# Fitting an antibody to an acidic site on a PepSY-like protein

A surface crowded with carboxylates poses a chemical problem: each one is well solvated, and a binder that covers it must compensate for the displaced water. The target here, a putative beta-lactamase-inhibitor-like PepSY-like domain-containing protein from Chitinophagaceae, presented aspartate-rich strands beside loops of mixed polar and nonpolar character. The binder was an antibody Fv.

Target sequence: MKMLMLLAVLLTGSAALAQDVPASQVPASITKAFRAKFPRTTGLDWEKKGNLYEADFDVNMVDHKALFDETGKLVAFKRDIRNADLPAAVKKTIQADYKDYRIDDVQRLERNGEVYYQVELDGKPGDQKLVFTKDGKVDSTQQYW

Starting Fv: VH: QVQLVQSGAEVKKPGSSVKVSCKASGGDFIYYVISWVRQAPGQGLEWMGSIIVIEDTTNYAQKFQGRVTITADESTSTAYMELSSLRSEDTAVYYCARLTRRRFDHWGQGTLVTVSS VL: DIQMTQSPSSVSASVGDRVTITCRASQGISKYLNWYQQKPGKAPKLLIYAAKSLQSGVPSRFSGSGSGTDFTLTISSLQPEDFATYYCQQSYSDFTFGQGTKVEIK

In silico complex, binder last:
């Protein structure tokens, strides 16, 4: 119970406001790291979220987001994926536990070297925003991004 | 902060060409996809084509294929649209817009092109 | 080509009214539907992207819904500044706009 506070801080769920940042105000260490990791992108915009910098961008028409710390370390990134790209274990859990829901949005999330799957489900009594491990378990300690 | 500023209004004769400029600021132009959308008087919006600046590749709507040329000059952060063989039906406001993550999130102020004899 | 059909073509409404505009695609376009507002003499302004996501700086009285072929823009309580023409636009393949819906304050 008590140890999960650190993980939530590292996940940096958006505070109430994110601030748009002109490209000229993004530290050079971050822009260099971004270019090295994501060399052919379009639609690049930056936001500052606390001490983190979020890049929003496209690769081959696929929406991506990446989070960098002040030193230029990539701490998380995510991209849209197709429903068919979900691991079989994740699809099995959705079919078993959320059978009256429809998949509305799916993303692959990499956070601190670990892979997760974010799924938005539309249904009753309200939409569900879930983070799954690759083994199909819902991880309620991971903040939906 | 992202801004797109277009060249001024033009009056053209049928059969001539027009070249409209779109100067970008507030972002890193090499990452832009610049699109051109027109609106004839009292009519809706019509996409004409786009340029992916980093790749220097264009996509044109079929209706305009062969008449429209879209270019970009990275050194001046400026995109251009040239429409040839003008007719009176080409009278419209021409907008540049940035295409980002499947949407037109920033628009220029528009350029009125009037084609009359 | 994916054709976008808006309904109604115009609506006359009073301040405070709930206004609903629909948009139908000629084929499935998933969530890839945007809404724009255009005031006379001005460039279009993005309101809603990906069917239901609110663009930054857009008032919360605007909302979007739908997926597949049928989409709706709702203004929950019409304000005087909402007098404008509204366009849907698909971004699934190429970019096509609906013909527009003019909202008149009356």

Every structure and every effect on binding described below came from computation, not experiment. The prefixes H: and L: mark the antibody's heavy and light chains, and residues without a prefix belong to the target. Numbering is sequential along each chain. Each design was made from, and compared with, the best so far, called the reference.

## 1. H:G27N

H:G27N was predicted to weaken binding. H:Gly27, in CDR-H1, had made no consistent contact with the target, and the variant could not be placed reliably, so contacts did not explain the loss. Glycine may have allowed a loop shape less accessible to asparagine. The starting Fv remained the reference.

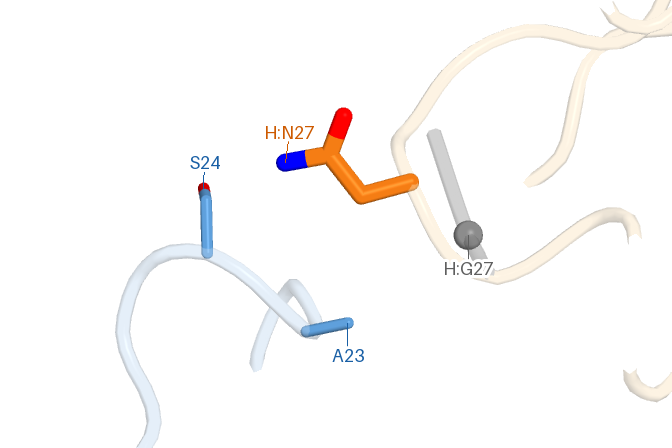
H:G27N, overlaid on the starting pose near target Ala23 and Ser24, with the old side chain gray, the new one orange and target residues blue. Throughout, dashed lines are the polar contacts of just the one model drawn; the discussion ignores those that don't recur across predictions.

## 2. H:V33A

H:V33A came out better than the reference in predicted binding. Valine and alanine at this CDR-H1 position both rested against Thr42, and the differences lay elsewhere. H:Ile52 gained contact with Met61, while H:Ile54 settled against Arg40 and hydrogen-bonded to it through its own backbone.

In exchange, H:Tyr31 left Leu44, and the salt bridges from L:Lys31 to Asp80 and from L:Lys52 to Asp104 disappeared. The smaller side chain may have let CDR-H2 sit closer to the target's loops. The mutation was carried forward.

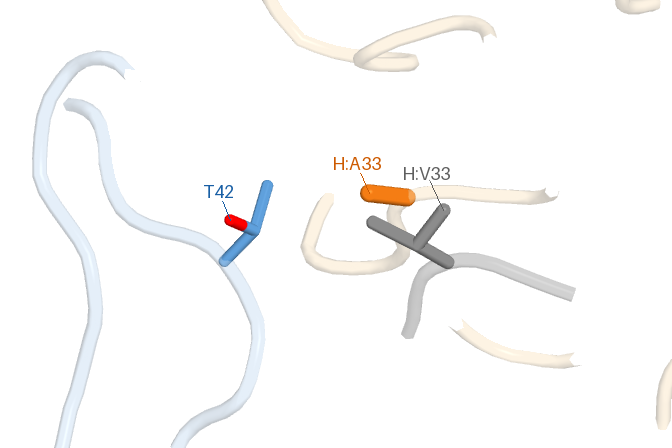
H:V33A beside target Thr42.

## 3. L:S30N

In silico, the affinity of the L:S30N variant improved greatly over the reference. L:Ser30, in CDR-L1, had hydrogen-bonded to the backbone of Asp104. Asparagine instead lay against Asp104 and hydrogen-bonded to Asn83, while nearby L:Tyr32 gained a hydrogen bond to Asp105. An amide reaches farther than a serine hydroxyl and offers separate donor and acceptor groups, which probably suited this polar patch. This design became the reference.

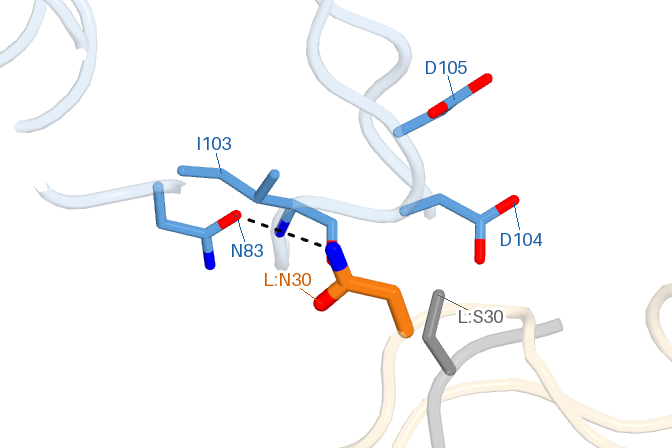
L:S30N with target Asn83, Ile103, Asp104 and Asp105.

## 4. H:Y31N + L:Y32K + L:S93T

Against the reference, H:Y31N + L:Y32K + L:S93T won on predicted affinity. In CDR-H1, H:Asn31 gave up the tyrosine's packing against Arg35 but kept the main-chain hydrogen bond with Gly43. In CDR-L1, L:Lys32 replaced a hydrogen bond to Asp105 with salt bridges to Asp80 and Asp105. In CDR-L3, L:Thr93 grazed Arg82, whereas serine had made no lasting contact.

Meanwhile, H:Arg102 traded its salt bridge with Asp80 for a hydrogen bond to the Met61 backbone. A positive charge between carboxylates was a plausible source of the gain, but no mutation was tested alone. All three were carried forward.

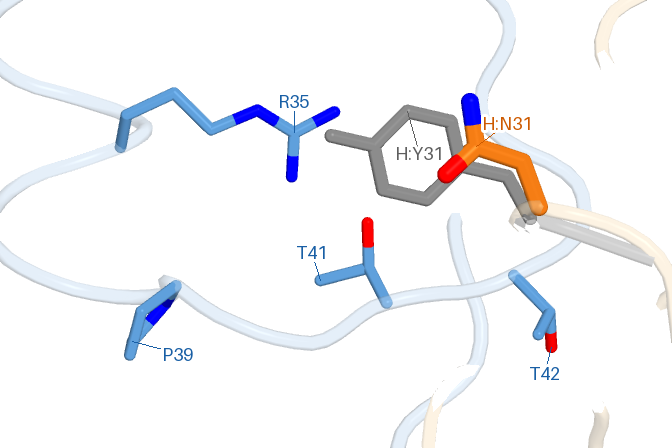
H:Y31N with target Arg35, Pro39, Thr41 and Thr42.

## 5. H:R101N

The computed effect of H:R101N on binding was detrimental. H:Arg101, in CDR-H3, had formed a salt bridge with Asp45, hydrogen-bonded to the Gly43 backbone and stretched across Asp56, Phe57, Asp58 and Asp63.

Asparagine hydrogen-bonded to Asp56 and Asp58 and still touched Asp63, but lost Gly43, Asp45 and Phe57. A short, neutral amide apparently could not replace arginine's reach and charge, even with a new hydrogen bond from framework L:Ser67 to Asp104. Arginine was retained.

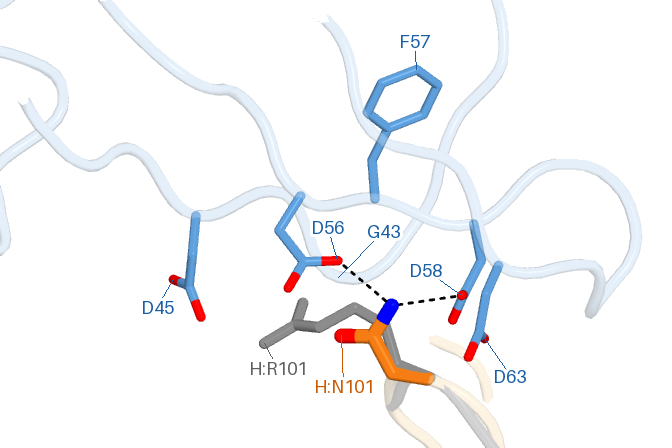
H:R101N among target Gly43, Asp45, Asp56, Phe57, Asp58 and Asp63.

## 6. H:Y32F

H:Y32F was predicted to have essentially no effect on binding. Either ring at this CDR-H1 position only brushed Thr42, suggesting that the tyrosine hydroxyl contributed little. The reference was unchanged.

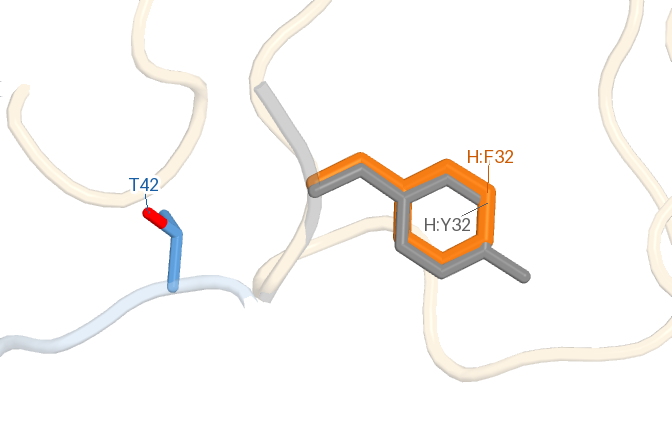
H:Y32F near target Thr42.

## 7. L:N30R

L:N30R fared worse than the reference in modelled binding. Arginine preserved the hydrogen bond to Asn83 and the contact with Asp104, and added a hydrogen bond to the Ile81 backbone and packing against Val106. H:Glu55 also met Asn60.

However, neighboring L:Lys31 lost its main-chain hydrogen bond with Asp104. The bulkier residue may have shifted CDR-L1 at a cost that its new contacts did not repay. Asparagine stayed.

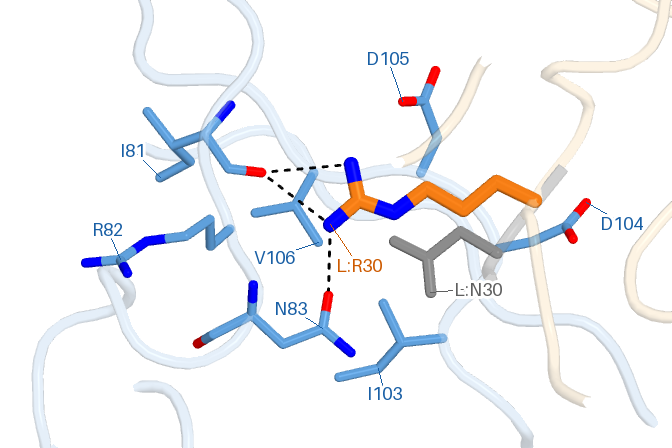
L:N30R with target Ile81 to Asn83 and Ile103 to Val106.

## 8. H:N31A

In silico, the affinity of the H:N31A variant was on par with the reference. Alanine kept the hydrogen bond with Gly43, as tyrosine and asparagine had. That bond joined backbone to backbone, which probably explained why the amide was dispensable. The reference kept asparagine.

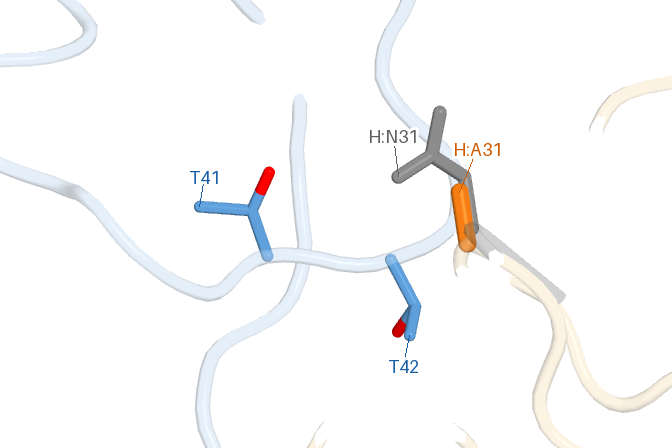
H:N31A beside target Thr41 and Thr42.

## 9. H:S50R + H:R101K + L:K31Y

Against the reference, H:S50R + H:R101K + L:K31Y lost heavily on predicted affinity. In CDR-H2, H:Ser50 had sat against Met61, which arginine only skimmed. H:Lys101 preserved the bonds to Gly43 and Asp45 but no longer packed against Phe57, Asp58 or Asp63.

In CDR-L1, L:Tyr31 kept the main-chain bond with Asp104 and added a hydrogen bond to it, but forfeited lysine's salt bridges to Asp105 and Glu120. Elsewhere, L:Ser67 bonded to Asp104 and L:Phe95 left Met61. Lost charge pairing and poorer packing may both have mattered, though the mutations' shares could not be separated. None was kept.

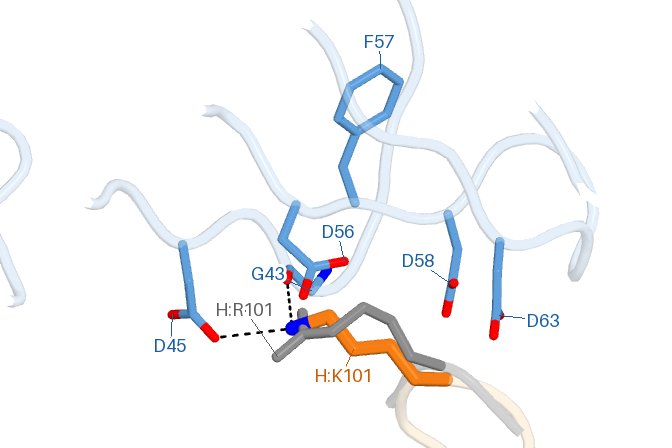
H:R101K among target Gly43, Asp45, Asp56, Phe57, Asp58 and Asp63.

## 10. H:I52N

The predicted effect of H:I52N on binding was unfavorable. H:Ile52, in CDR-H2, had packed against Asn60 and Met61, whereas asparagine made only glancing contact with these and Thr42. One possible cost was an amide partly shielded from water without a hydrogen-bonding partner on the target. Isoleucine remained.

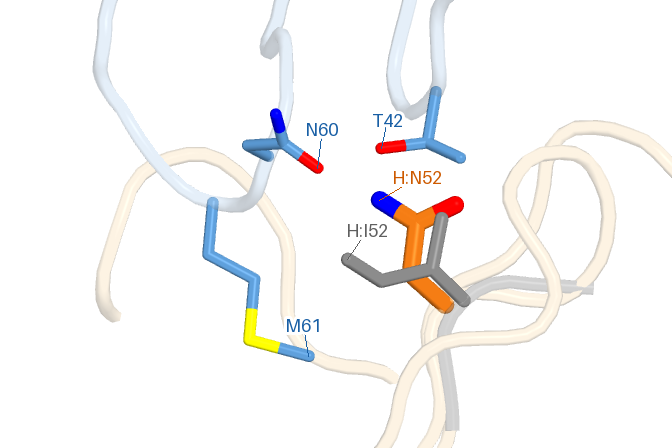
H:I52N with target Thr42, Asn60 and Met61.

## 11. H:S50E

H:S50E was predicted to weaken binding. Glutamate lay against Met61 as serine had, and L:Ser67 gained a hydrogen bond to Asp104, so the contacts offered no clear explanation. A carboxylate beside a nonpolar side chain, on an already acidic target, may have been costly. The mutation was dropped.

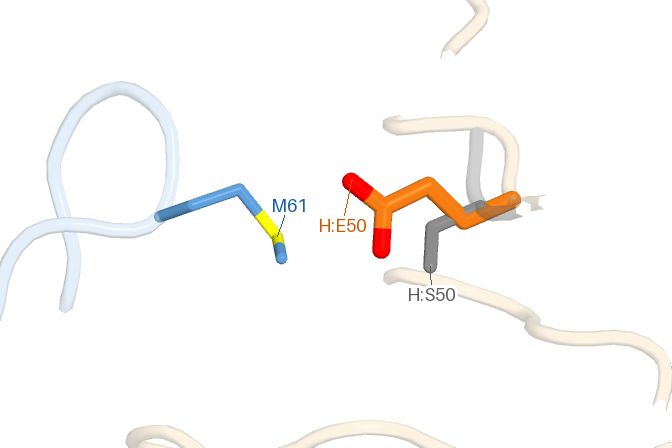
H:S50E beside target Met61.

## 12. H:I52S

H:I52S was roughly equivalent to the reference in computed binding. Serine gave up isoleucine's packing and only lightly touched Thr42 and Met61, while L:Phe95 lost contact with Met61. H:Glu55 exchanged its salt bridge with Arg40 for a hydrogen bond to the Asn60 backbone.

Because serine was tolerated, lost isoleucine packing alone seemed insufficient to explain design 10. The smaller residue may have permitted a compensating rearrangement. The reference stood.

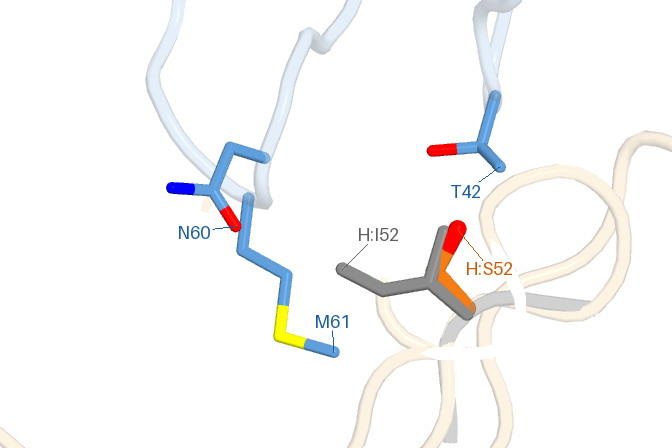
H:I52S with target Thr42, Asn60 and Met61.

## 13. H:N59R

In silico, the H:N59R variant's affinity was about level with the reference. Both side chains at this CDR-H2 position leaned on Met61. The added charge found no acidic partner, which may be why it brought no benefit. It was not adopted.

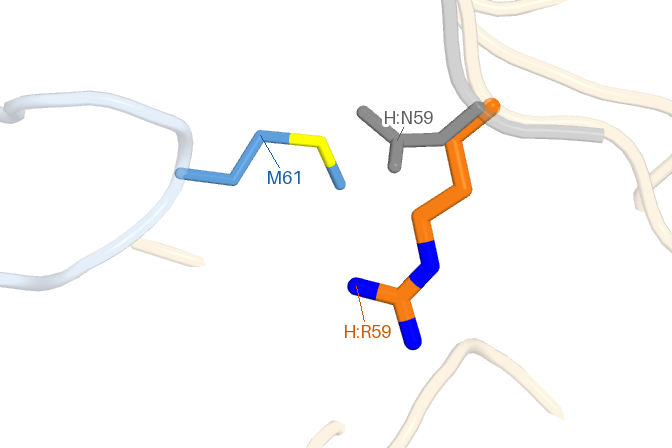
H:N59R beside target Met61.

## 14. H:N59T + H:R102Y + L:K32F

Against the reference, H:N59T + H:R102Y + L:K32F lost by a wide margin on predicted affinity. Previously, H:Asn59 had touched Met61, H:Arg102 in CDR-H3 had hydrogen-bonded to its backbone, and L:Lys32 had paired with Asp80 and Asp105.

The variant yielded no trustworthy complex, leaving its contacts unknown. Removing positive charges opposite an acidic surface was a plausible cause, but no single mutation could be blamed. All three were discarded.

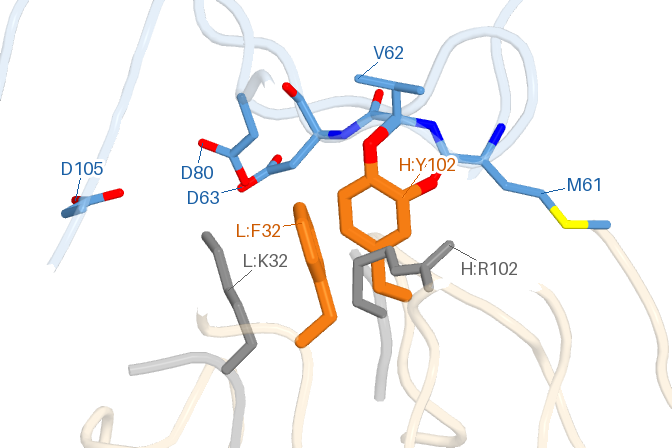
H:R102Y + L:K32F with target Met61, Val62, Asp63, Asp80 and Asp105.

## The final design and its lessons

Design 4 was the best overall, carrying H:Y31N + H:V33A + L:S30N + L:Y32K + L:S93T. Its predicted binding was far better than that of the starting Fv, and its interface was modelled with confidence.

Final Fv: VH: QVQLVQSGAEVKKPGSSVKVSCKASGGDFINYAISWVRQAPGQGLEWMGSIIVIEDTTNYAQKFQGRVTITADESTSTAYMELSSLRSEDTAVYYCARLTRRRFDHWGQGTLVTVSS VL: DIQMTQSPSSVSASVGDRVTITCRASQGINKKLNWYQQKPGKAPKLLIYAAKSLQSGVPSRFSGSGSGTDFTLTISSLQPEDFATYYCQQSYTDFTFGQGTKVEIK

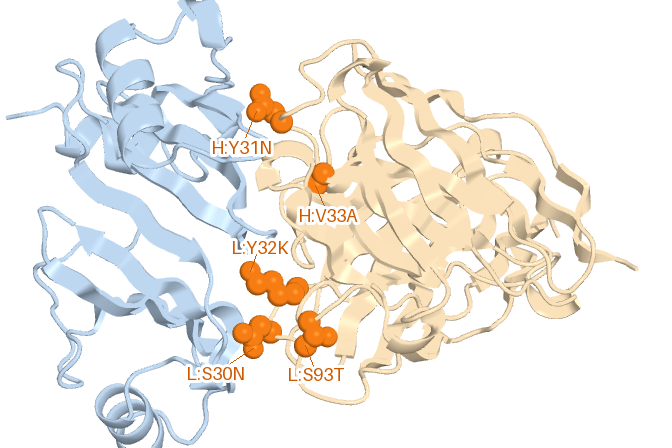
The final complex, with the target pale blue, the antibody pale orange and side chains that differ from the start as orange spheres.

The predictions favored designs with positive charges placed directly against carboxylates: H:Arg101 at Asp45, L:Lys31 at Asp105 and Glu120, and L:Lys32 at Asp80 and Asp105. Of these, only the arginine was tested alone. Single mutations also favored a compact amide, L:Asn30, facing Asn83 and a small side chain, H:Ala33, near Thr42.

Met61 provided a nonpolar focus, surrounded by H:Ser50, H:Ile52, H:Asn59, H:Leu99 and L:Phe95. Here the predictions preferred small, neutral serine to glutamate at H:50, and accepted isoleucine or serine at H:52 but disfavored asparagine. Positions H:31, H:32 and H:59 tolerated the single substitutions tried.

The predictions argued against shortening and neutralizing H:Arg101, against combinations that removed either CDR-L1 lysine, and against assuming that an acidic target rewards any added arginine. They favored charge with a specific partner, in loops that kept their main-chain hydrogen bonds to Gly43 and Asp104.